Biochemist: How does an antibody grip a surface where charged side chains sit among hydrophobic ones? Covering a charge strips away its water, a cost that has to be repaid. That is the problem at this largely helical site on the bacterial toxin RelG.

The target sequence is: MNYQVIFTQAAMRELRKLDRYVASMITSWIRKNLEGCSNPRQHGKSLTAAHSGKWSYRIGCYRLLADIQDDKILILILNVGDRKEIYKKTSTVNETF

The starting antibody Fv is: VH: QVQLVQSGAEVKKPGASVKVSCKGSGYNLKYAHMHWVRQAPGQRLEWIGEILVEIGLTRYNQKFKGRVTLTVDISASTAYMELSSLRSEDTAVYYCARFDFDKKAMDIWGQGTLVTVSS VL: DVVMTQSPLSLPVTPGEPASISCRSSQSLQYAPGNYFLNWYLQKPGQSPQLLIYGASNRFSGVPDRFSGSGSGTDFTLKISRVEAEDVGVYYCMQGRYTPDTFGQGTKVEIK

Modelled complex:
């Protein structure tokens, strides 16, 4: 199975606003590790509580918040951001790991 | 072995649009990061924008915002640059180039497409 | 936009002699410790640009070792230890640290 990576409009806006080097590093990591992969959970970790059912990938001090949709063979990137900022953007509820 | 072959020269009137094609061979366009650069006669190189094909992310030089659109046709292994509302100062050679993420450089360039805008 | 300034703009050289081209940016091009988003391109007469140096100092594959790049922060130099006839053309420095990518004015190297 070859997973496809798709970004939400929110994630695209966040990626476009990042420092250019950072954005290039993140997109390179996604291409090498996620796009076309057979195991989308080989990297990263599941989130708990308020973000239950979501997945987090770590790239340096940056995070990708994802919804892995196995029925569609799809990794949906919901948000991209600095570790300290990303969980504020995606939750109006409790932040947990 | 990797090649980028661009469409032929174009002559346009002010106010028209032009769509330059860039066909790639020897690599998979789906995973490409493509840049577009132009050079007016006797002038320096000028960056137009970029497209990361796999995720559809585009960035444009704000100088061209609203007038330039970068697209791809993966099945045809072809990238496109469309520039609208042409002016005489848009007369230039337009280049496509493949960007290598690891080198952070444009390592493969197309042969260039002359676009002449005259009344 | 980041302004890239090259010096000299015209560089006539005698074959076999060294050449040196300066490039200065209006902002630091550092993206990581010791790493700079500064590239050098050569545009030979009638040709597309070709990559010579990336990351300020790394020779691209197939580029002769007479070409070398150096510098840091805002000041960069391209050197050709012994200029050959095939080296004629316009040399551009380029920064990609900040959007939009910007190029220097170009340095025309020609045989005198």
């Amino acid at each position: 199975m070859n997973y496809q990576v798709i970004f939400t409009q929110a994630a695209m806006r966040e990626l476009r606003k990042l420092d250019r080097y950072v954005a290039s590093m993140i997109t390179s990591w996604i291409r090498k590790n996620l796009e076309g992969c057979s195991n989308p959970r080989q990297h990263g970790k599941s989130l708990t509580a308020a973000h239950s059912g979501k997945w987090s990938y770590r790239i340096g001090c940056y995070r990708l918040l994802a919804d892995i949709q196995d029925d569609k063979i799809l990794i949906l990137i919901l948000n991209v951001g600095d570790r300290k900022e990303i969980y504020k953007k995606t939750s109006t509820v409790n932040e947990t790991f | 072995q990797v090649q980028l072959v661009q469409s032929g020269a174009e002559v346009k009137k002010p106010g028209a649009s032009v769509k330059v094609s860039c066909k790639g061979s020897g690599y998979n366009l789906k995973y490409a990061h493509m840049h577009w650069v132009r050079q007016a006669p006797g002038q320096r190189l000028e960056w137009i924008g970029e497209i990361l094909v796999e995720i559809g992310l585009t960035r444009y030089n704000q100088k061209f915002k609203g007038r330039v659109t970068l697209t791809v046709d993966i099945s045809a292994s072809t990238a496109y640059m469309e520039l609208s509302s042409l002016r005489s100062e848009d007369t230039a050679v337009y280049y496509c180039a493949r960007f290598d993420f690891d080198k952070k450089a444009m390592d493969i360039w197309g042969q260039g497409t002359l676009v002449t805008v005259s009344s | 936009d980041v302004v890239m300034t090259q010096s000299p703009l015209s560089l006539p050289v005698t074959p076999g002699e060294p050449a040196s081209i300066s490039c200065r940016s209006s902002q630091s091009l550092q993206y990581a410790p010791g790493n700079y988003f500064l590239n050098w391109y050569l545009q030979k007469p009638g040709q597309s640009p070709q990559l010579l140096i990336y990351g300020a100092s790394n020779r691209f594959s197939g580029v002769p070792d007479r070409f070398s790049g150096s510098g840091s922060g805002t000041d960069f130099t391209l050197k050709i230890s012994r200029v050959e006839a095939e080296d004629v053309g316009v040399y551009y420095c380029m920064q990609g640290r900040y959007t939009p990518d910007t190029f220097g004015q170009g340095t025309k190297v020609e045989i005198k």

Structural biologist: Every structure and outcome here is a prediction, and none comes from measurement. HC and LC mark the antibody's heavy and light chains, and residues without a chain label belong to RelG. Numbering runs sequentially along each chain, without an antibody scheme. Each variant is built on and compared with the working design, the best so far.

Biochemist: What happens with HC Leu57Lys and LC Asp101Ser together?

Structural biologist: HC Leu57, in CDR-H2, rests against Met12, Leu15 and Arg16, while LC Asp101, in CDR-L3, forms a salt bridge with Arg20. The variant is a poorer predicted binder and is dropped. Its placement is too uncertain to describe contacts. A positive charge near Arg16 or the loss of a partner for Arg20 could be responsible.

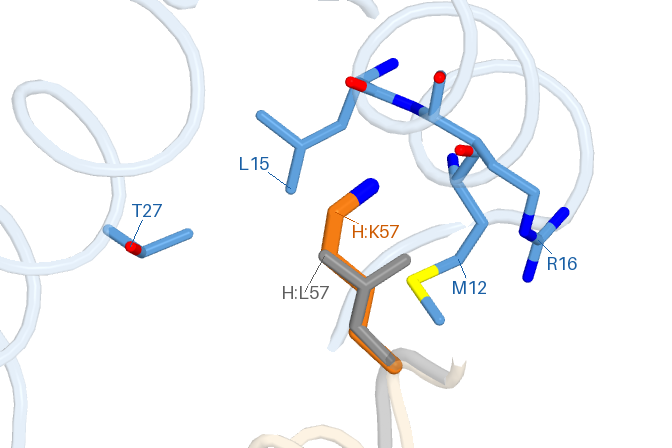
HC Leu57Lys is overlaid on the earlier pose near Met12, Leu15, Arg16 and Thr27, with the old side chain gray, the new one orange and target residues blue. Dashes in these pictures mark polar contacts in a single prediction; the text follows the consensus of the predictions, so the two can differ.

Biochemist: And HC Leu57Gln?

Structural biologist: Replacing that same leucine leaves predicted binding about level, so the starting design stays. The pose shifts, and glutamine hydrogen-bonds to the backbone of Arg16 and Leu18. HC Leu52 moves from Thr27 to Ala23, and HC Ile55 from Phe7 to Leu15. The new contacts may simply balance the old.

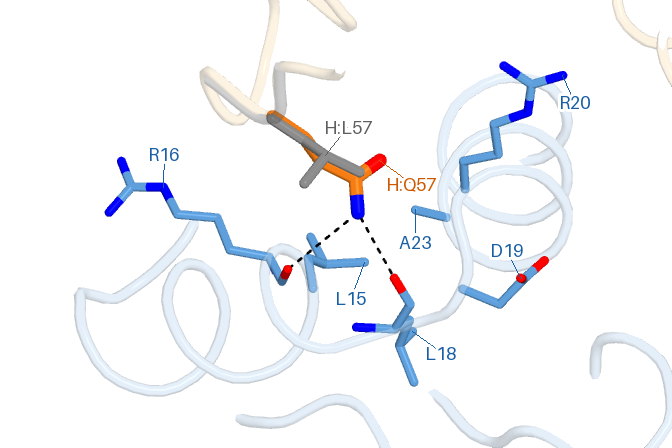
HC Leu57Gln is shown with Leu15, Arg16, Leu18, Asp19, Arg20 and Ala23, with the old binder overlaid on the new pose.

Biochemist: What about LC Arg97Lys with LC Thr99Arg?

Structural biologist: In CDR-L3, LC Arg97 makes a salt bridge to Asp19, and LC Thr99 grazes Arg20. This variant is expected to be a weaker binder and is set aside. No reliable pose emerges. Repulsion between the added arginine and Arg20 is plausible, but either substitution could contribute.

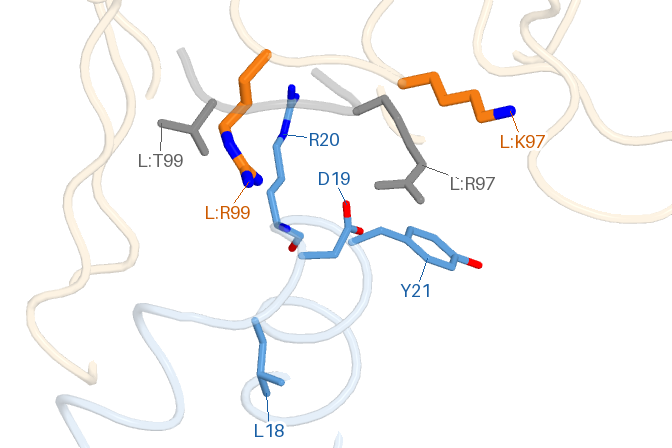
LC Thr99Arg and LC Arg97Lys appear with Leu18, Asp19, Arg20 and Tyr21.

Biochemist: How does HC Phe99Leu fare?

Structural biologist: This CDR-H3 phenylalanine only brushes Ser24. With leucine, the antibody is a comparable predicted binder, so phenylalanine remains. Leucine contacts Tyr21, while HC Arg59 gains contact with Arg20 and a hydrogen bond to the Leu18 backbone. These additions bring no evident benefit.

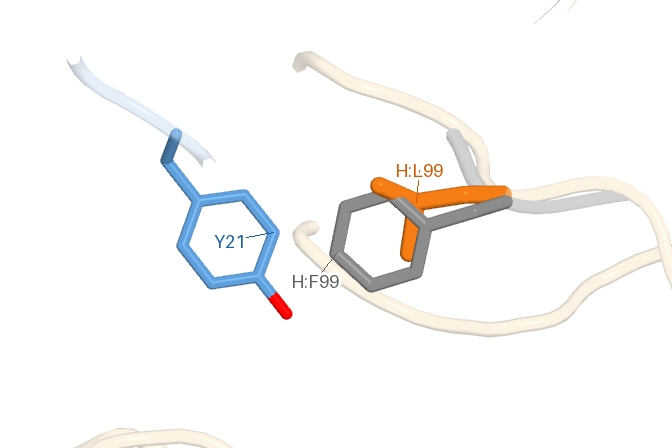
HC Phe99Leu is shown beside Tyr21, with the old binder overlaid on the new pose.

Biochemist: What does HC Leu57Asp do?

Structural biologist: It replaces the leucine lying against Met12, Leu15 and Arg16. The result is a better predicted binder and becomes the working design. Aspartate keeps only the Arg16 contact. HC Glu54 reaches Phe7, and HC Ile55 gains contact with Leu15 and a backbone hydrogen bond to Arg16, though LC Arg97 loses its bridge to Asp19. Since neutral glutamine makes little difference, negative charge near Arg16 may help, even without a modelled salt bridge.

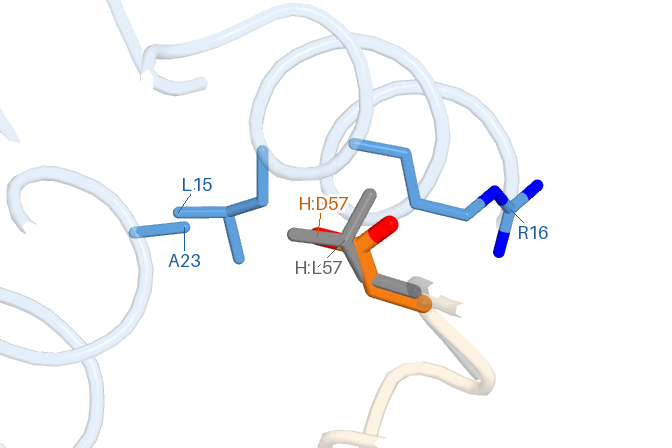
HC Leu57Asp is shown with Leu15, Arg16 and Ala23, with the old binder overlaid on the new pose.

Biochemist: And HC Asp57Leu combined with LC Gly96Ala?

Structural biologist: HC Asp57 touches Arg16, and the backbone of LC Gly96, in CDR-L3, hydrogen-bonds to Arg20 and Tyr21. The variant is expected to be a stronger binder, and both substitutions carry forward. Leucine regains Met12 and Leu15, and alanine preserves the backbone bonds. HC Glu54 leaves Phe7 and the like-charged Glu35 for a salt bridge with Arg31, and the HC Thr58 backbone bonds to Arg16.

This design differs from the start only by LC Gly96Ala, so its advantage over the start belongs to alanine, which perhaps steadies the loop. That does not show that leucine beats aspartate.

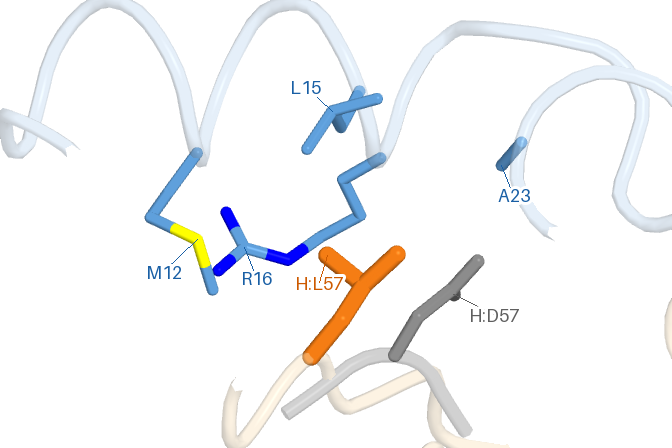
HC Asp57Leu appears with Met12, Leu15, Arg16 and Ala23.

Biochemist: What follows from HC Phe101Met?

Structural biologist: In the working design, this CDR-H3 ring lies against Tyr21 and Ser24. Methionine gives a better predicted binder and is kept. It contacts Arg20 and Tyr21, although LC Thr99 loses a hydrogen bond to Arg20. A flexible, unbranched side chain probably fits alongside these residues more easily than a rigid ring.

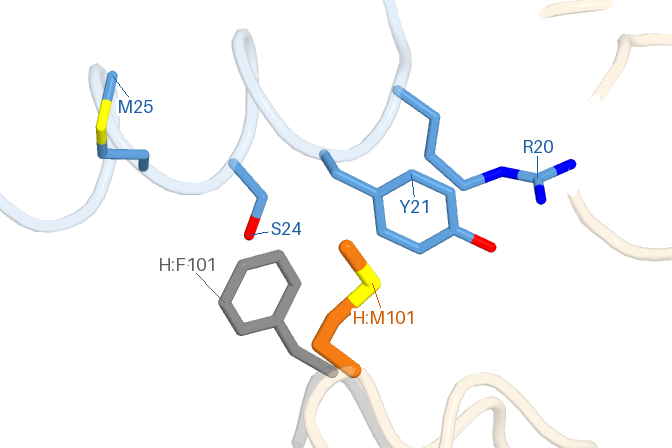
HC Phe101Met is drawn with Arg20, Tyr21, Ser24 and Met25.

Biochemist: How about HC His35Trp?

Structural biologist: The histidine, in CDR-H1, scarcely reaches Arg20. Expected binding hardly changes, and the substitution is not adopted. Tryptophan rests against Arg20, HC Met101 reaches Ser24 and LC Thr99 recovers its hydrogen bond, but LC Ala96 loses its backbone bond to Arg20. Those changes may cancel.

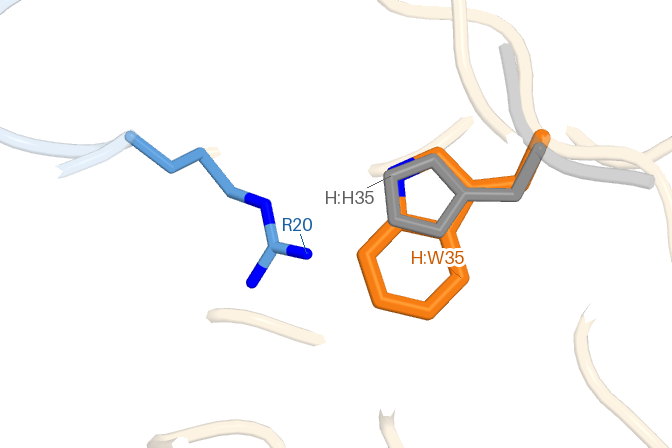
HC His35Trp is shown beside Arg20.

Biochemist: And LC Thr99Ile?

Structural biologist: Threonine makes only glancing contact with Arg20. The variant is neither a better nor a poorer predicted binder, so threonine stays. Isoleucine settles against Arg20 while HC His33 and HC Glu50 lose their packing there, which suggests an even exchange.

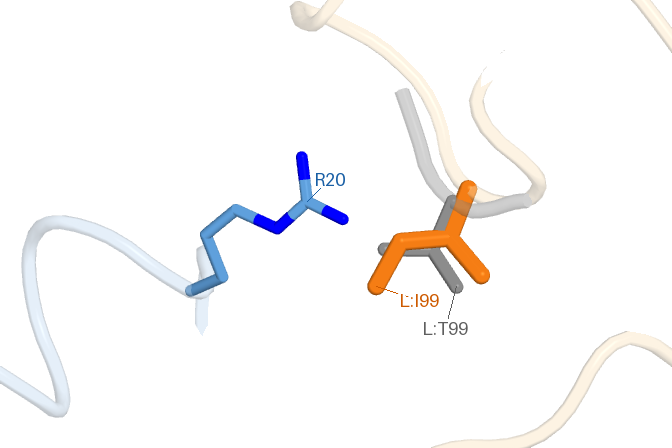
LC Thr99Ile appears next to Arg20.

Biochemist: What does LC Phe37Leu change?

Structural biologist: This CDR-L1 phenylalanine leans on Tyr21. The leucine version is expected to bind about as strongly and is not carried forward. Leucine still meets Tyr21, LC Tyr31 joins it, and LC Thr99 hydrogen-bonds to Arg20. Hydrophobic contact seems sufficient here without a ring.

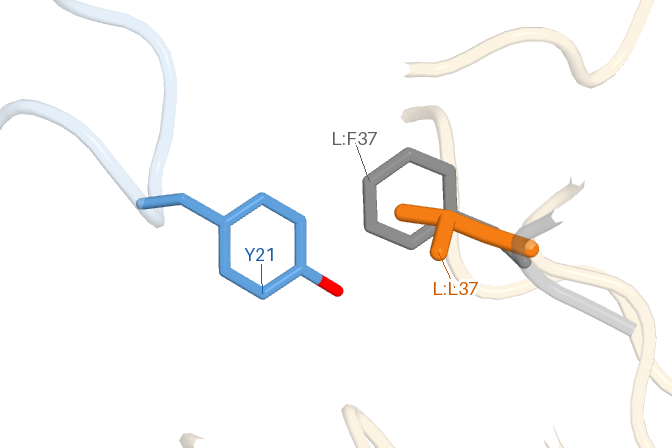
LC Phe37Leu is drawn with Tyr21.

Biochemist: What about HC Met101Trp?

Structural biologist: Methionine lies along Arg20 and Tyr21. With tryptophan, the antibody is expected to be a far weaker binder, so methionine stays. The indole touches Tyr21, Ser24, Met25 and Ser28, but not Arg20. HC His33 and HC Glu50 also lose their packing against Arg20, and HC Glu54 trades its packing with Arg31 for Phe7. The bulky ring probably disturbs the surrounding fit, despite touching more of the helix.

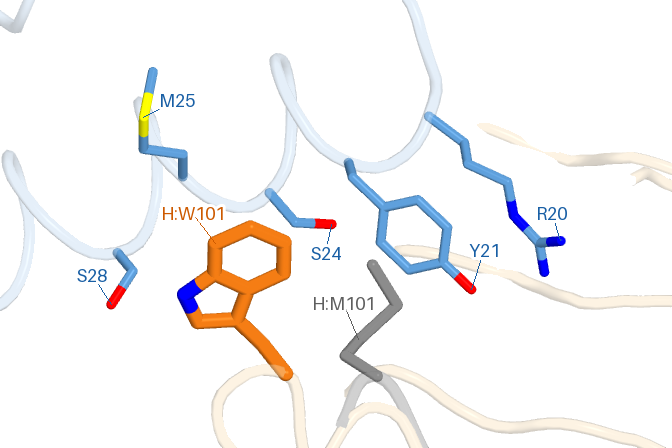
HC Met101Trp is shown with Arg20, Tyr21, Ser24, Met25 and Ser28.

Biochemist: And LC Asn35Val together with LC Phe37Leu?

Structural biologist: In CDR-L1, LC Asn35 has no consistent contact with RelG, while LC Phe37 touches Tyr21. The pair yields a similar predicted binder, and neither is retained. Valine finds no steady partner either, while leucine and LC Tyr31 contact Tyr21, much as with LC Phe37Leu alone.

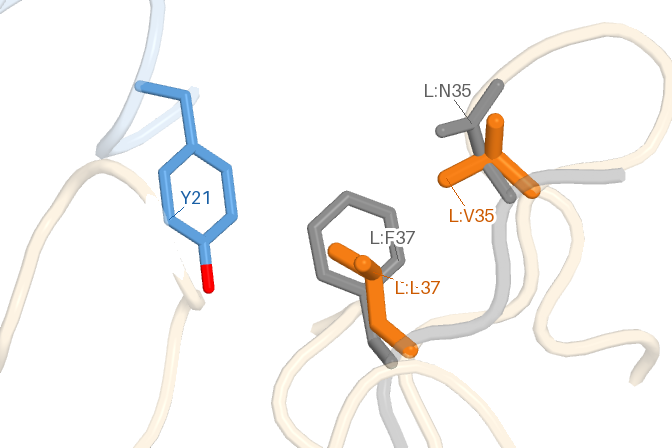
LC Phe37Leu and LC Asn35Val appear with Tyr21.

Biochemist: How does HC Leu52Phe compare?

Structural biologist: This CDR-H2 leucine sits against Thr27. Predicted binding is essentially unchanged, and the working design stands. Phenylalanine spans Ser24 and Thr27, but HC Ile55 loses Thr27 and HC His33 loses Arg20, possibly offsetting the wider reach.

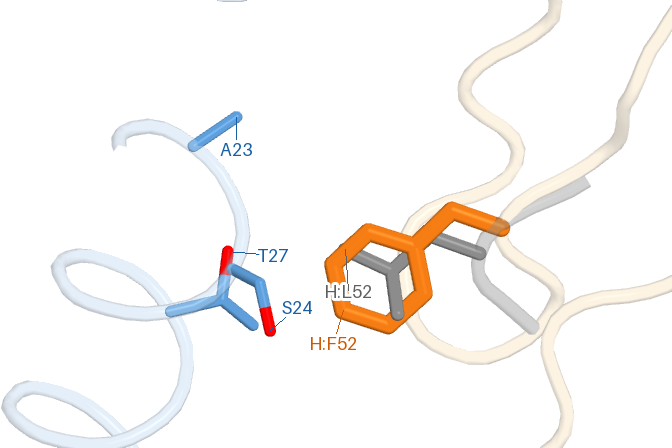
HC Leu52Phe is drawn with Ala23, Ser24 and Thr27.

Biochemist: What happens with HC Glu50Trp?

Structural biologist: The glutamate, in CDR-H2, lies against Arg20 and forms a salt bridge with it. A far poorer predicted binder results, and glutamate stays. Tryptophan still touches Arg20 but cannot balance its charge. HC Thr58 loses its backbone bond to Arg16, and HC Arg59 loses its bond to the Leu15 backbone and its packing with Arg16. Lost charge pairing and added bulk probably both matter.

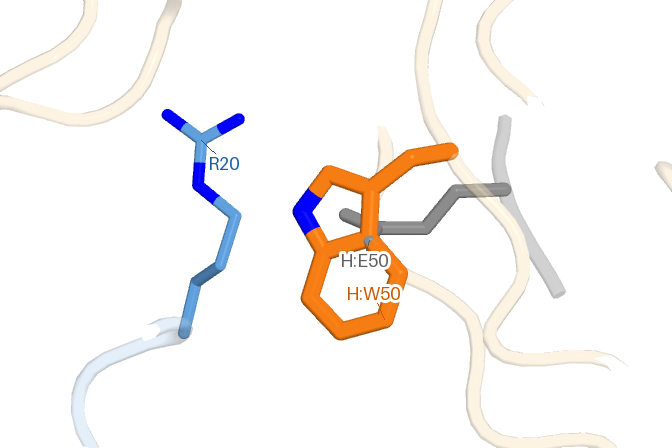
HC Glu50Trp is shown beside Arg20.

Biochemist: And LC Ala96Val?

Structural biologist: Alanine hydrogen-bonds through its backbone to Arg20 and Tyr21. The variant is expected to be a roughly equal binder, so alanine remains. Valine preserves those bonds, while HC His33 swaps its Arg20 contact for a hydrogen bond to Ser24. Either side chain may restrain the backbone more than glycine does.

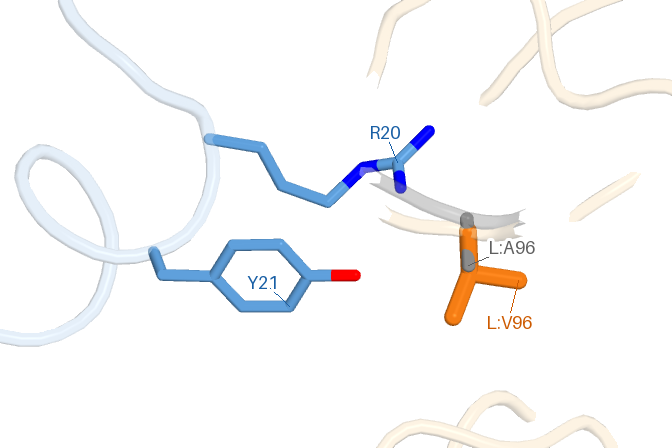
LC Ala96Val appears with Arg20 and Tyr21.

Biochemist: What does HC Leu52Asn do?

Structural biologist: It replaces the leucine resting on Thr27. Expected binding stays about the same, and leucine is retained. Asparagine only skims Thr27, and HC His33 loses contact with Arg20. With phenylalanine also tolerated, this position seems undemanding.

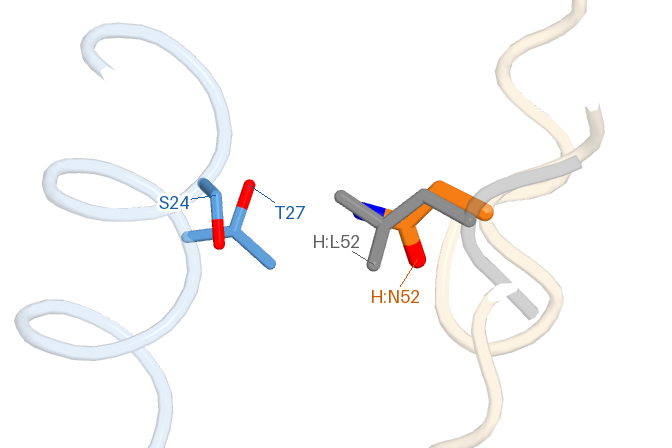
HC Leu52Asn is drawn with Ser24 and Thr27.

Biochemist: How does HC Phe99Leu fare in the present working design?

Structural biologist: Here the phenylalanine sits against Tyr21. The variant is a poorer predicted binder and is dropped. Leucine only grazes Arg20 and Tyr21, and HC Met101 loses contact with Arg20. The same substitution is neutral in the starting design, so the ring apparently matters once it engages Tyr21, perhaps also by supporting the methionine.

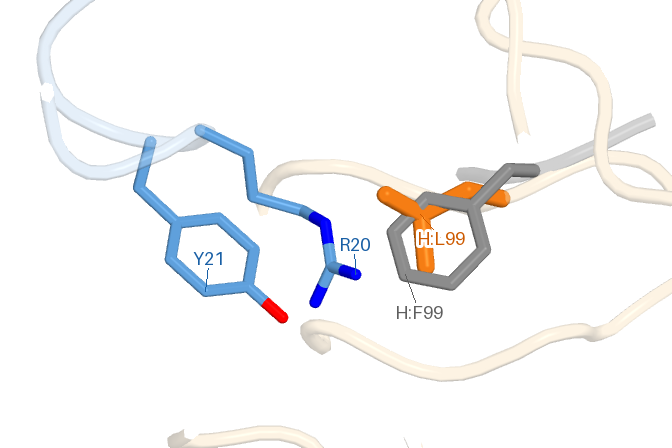
HC Phe99Leu is shown with Arg20 and Tyr21.

Biochemist: What about HC Ile55Thr with HC Arg59Gln?

Structural biologist: In CDR-H2, HC Ile55 contacts Phe7 and Thr27. HC Arg59 hydrogen-bonds to the backbone of Leu15, Arg16 and Leu18, and lies against Arg16 and Arg20. The variant is expected to be a much weaker binder, and neither substitution is kept. Threonine retains only Thr27, and glutamine only its Arg16 interactions. HC His33, HC Glu50 and HC Met101 all lose packing with Arg20. The shorter side chains probably loosen the fit, but their effects cannot be separated.

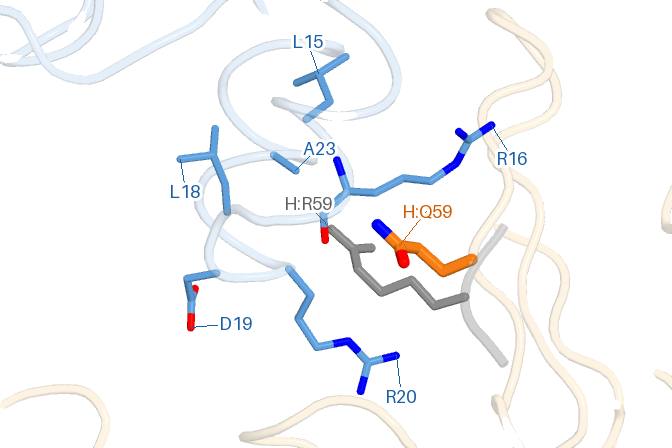
HC Arg59Gln appears with Leu15, Arg16, Leu18, Asp19, Arg20 and Ala23.

Biochemist: Which design ranks highest overall?

Structural biologist: The one carrying LC Gly96Ala and HC Phe101Met, a far better predicted binder than the start, with a confidently modelled interface.

Its sequence is: VH: QVQLVQSGAEVKKPGASVKVSCKGSGYNLKYAHMHWVRQAPGQRLEWIGEILVEIGLTRYNQKFKGRVTLTVDISASTAYMELSSLRSEDTAVYYCARFDMDKKAMDIWGQGTLVTVSS VL: DVVMTQSPLSLPVTPGEPASISCRSSQSLQYAPGNYFLNWYLQKPGQSPQLLIYGASNRFSGVPDRFSGSGSGTDFTLKISRVEAEDVGVYYCMQARYTPDTFGQGTKVEIK

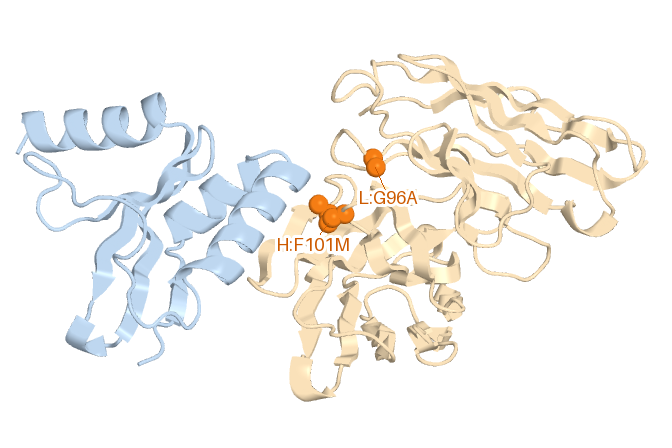
The whole complex shows RelG in pale blue and the antibody in pale orange, with the LC Gly96Ala and HC Phe101Met side chains as orange spheres.

Biochemist: So what does this target want from a binder?

Structural biologist: The predictions favor a close fit around Arg20 and Tyr21. Arg20 takes acidic partners at HC Glu50 and LC Asp101, with clearer evidence for the glutamate. Flexible HC Met101 lies along both target residues, aromatic HC Phe99 meets Tyr21, and alanine or valine at LC 96 supplies backbone hydrogen bonds.

In CDR-H2, they favor keeping hydrophobic HC Ile55 together with HC Arg59, whose long side chain reaches the target backbone. HC Glu54 pairs with Arg31. HC 57 accommodates leucine, although aspartate is preferred in the starting background. HC 52 and LC 37 tolerate the replacements tried.

The predictions argue against tryptophan at HC 50 or HC 101 and, less certainly, against added positive charge near Arg16 or Arg20. Extra contact alone offers little expected gain, especially when it displaces a neighbor from Arg20.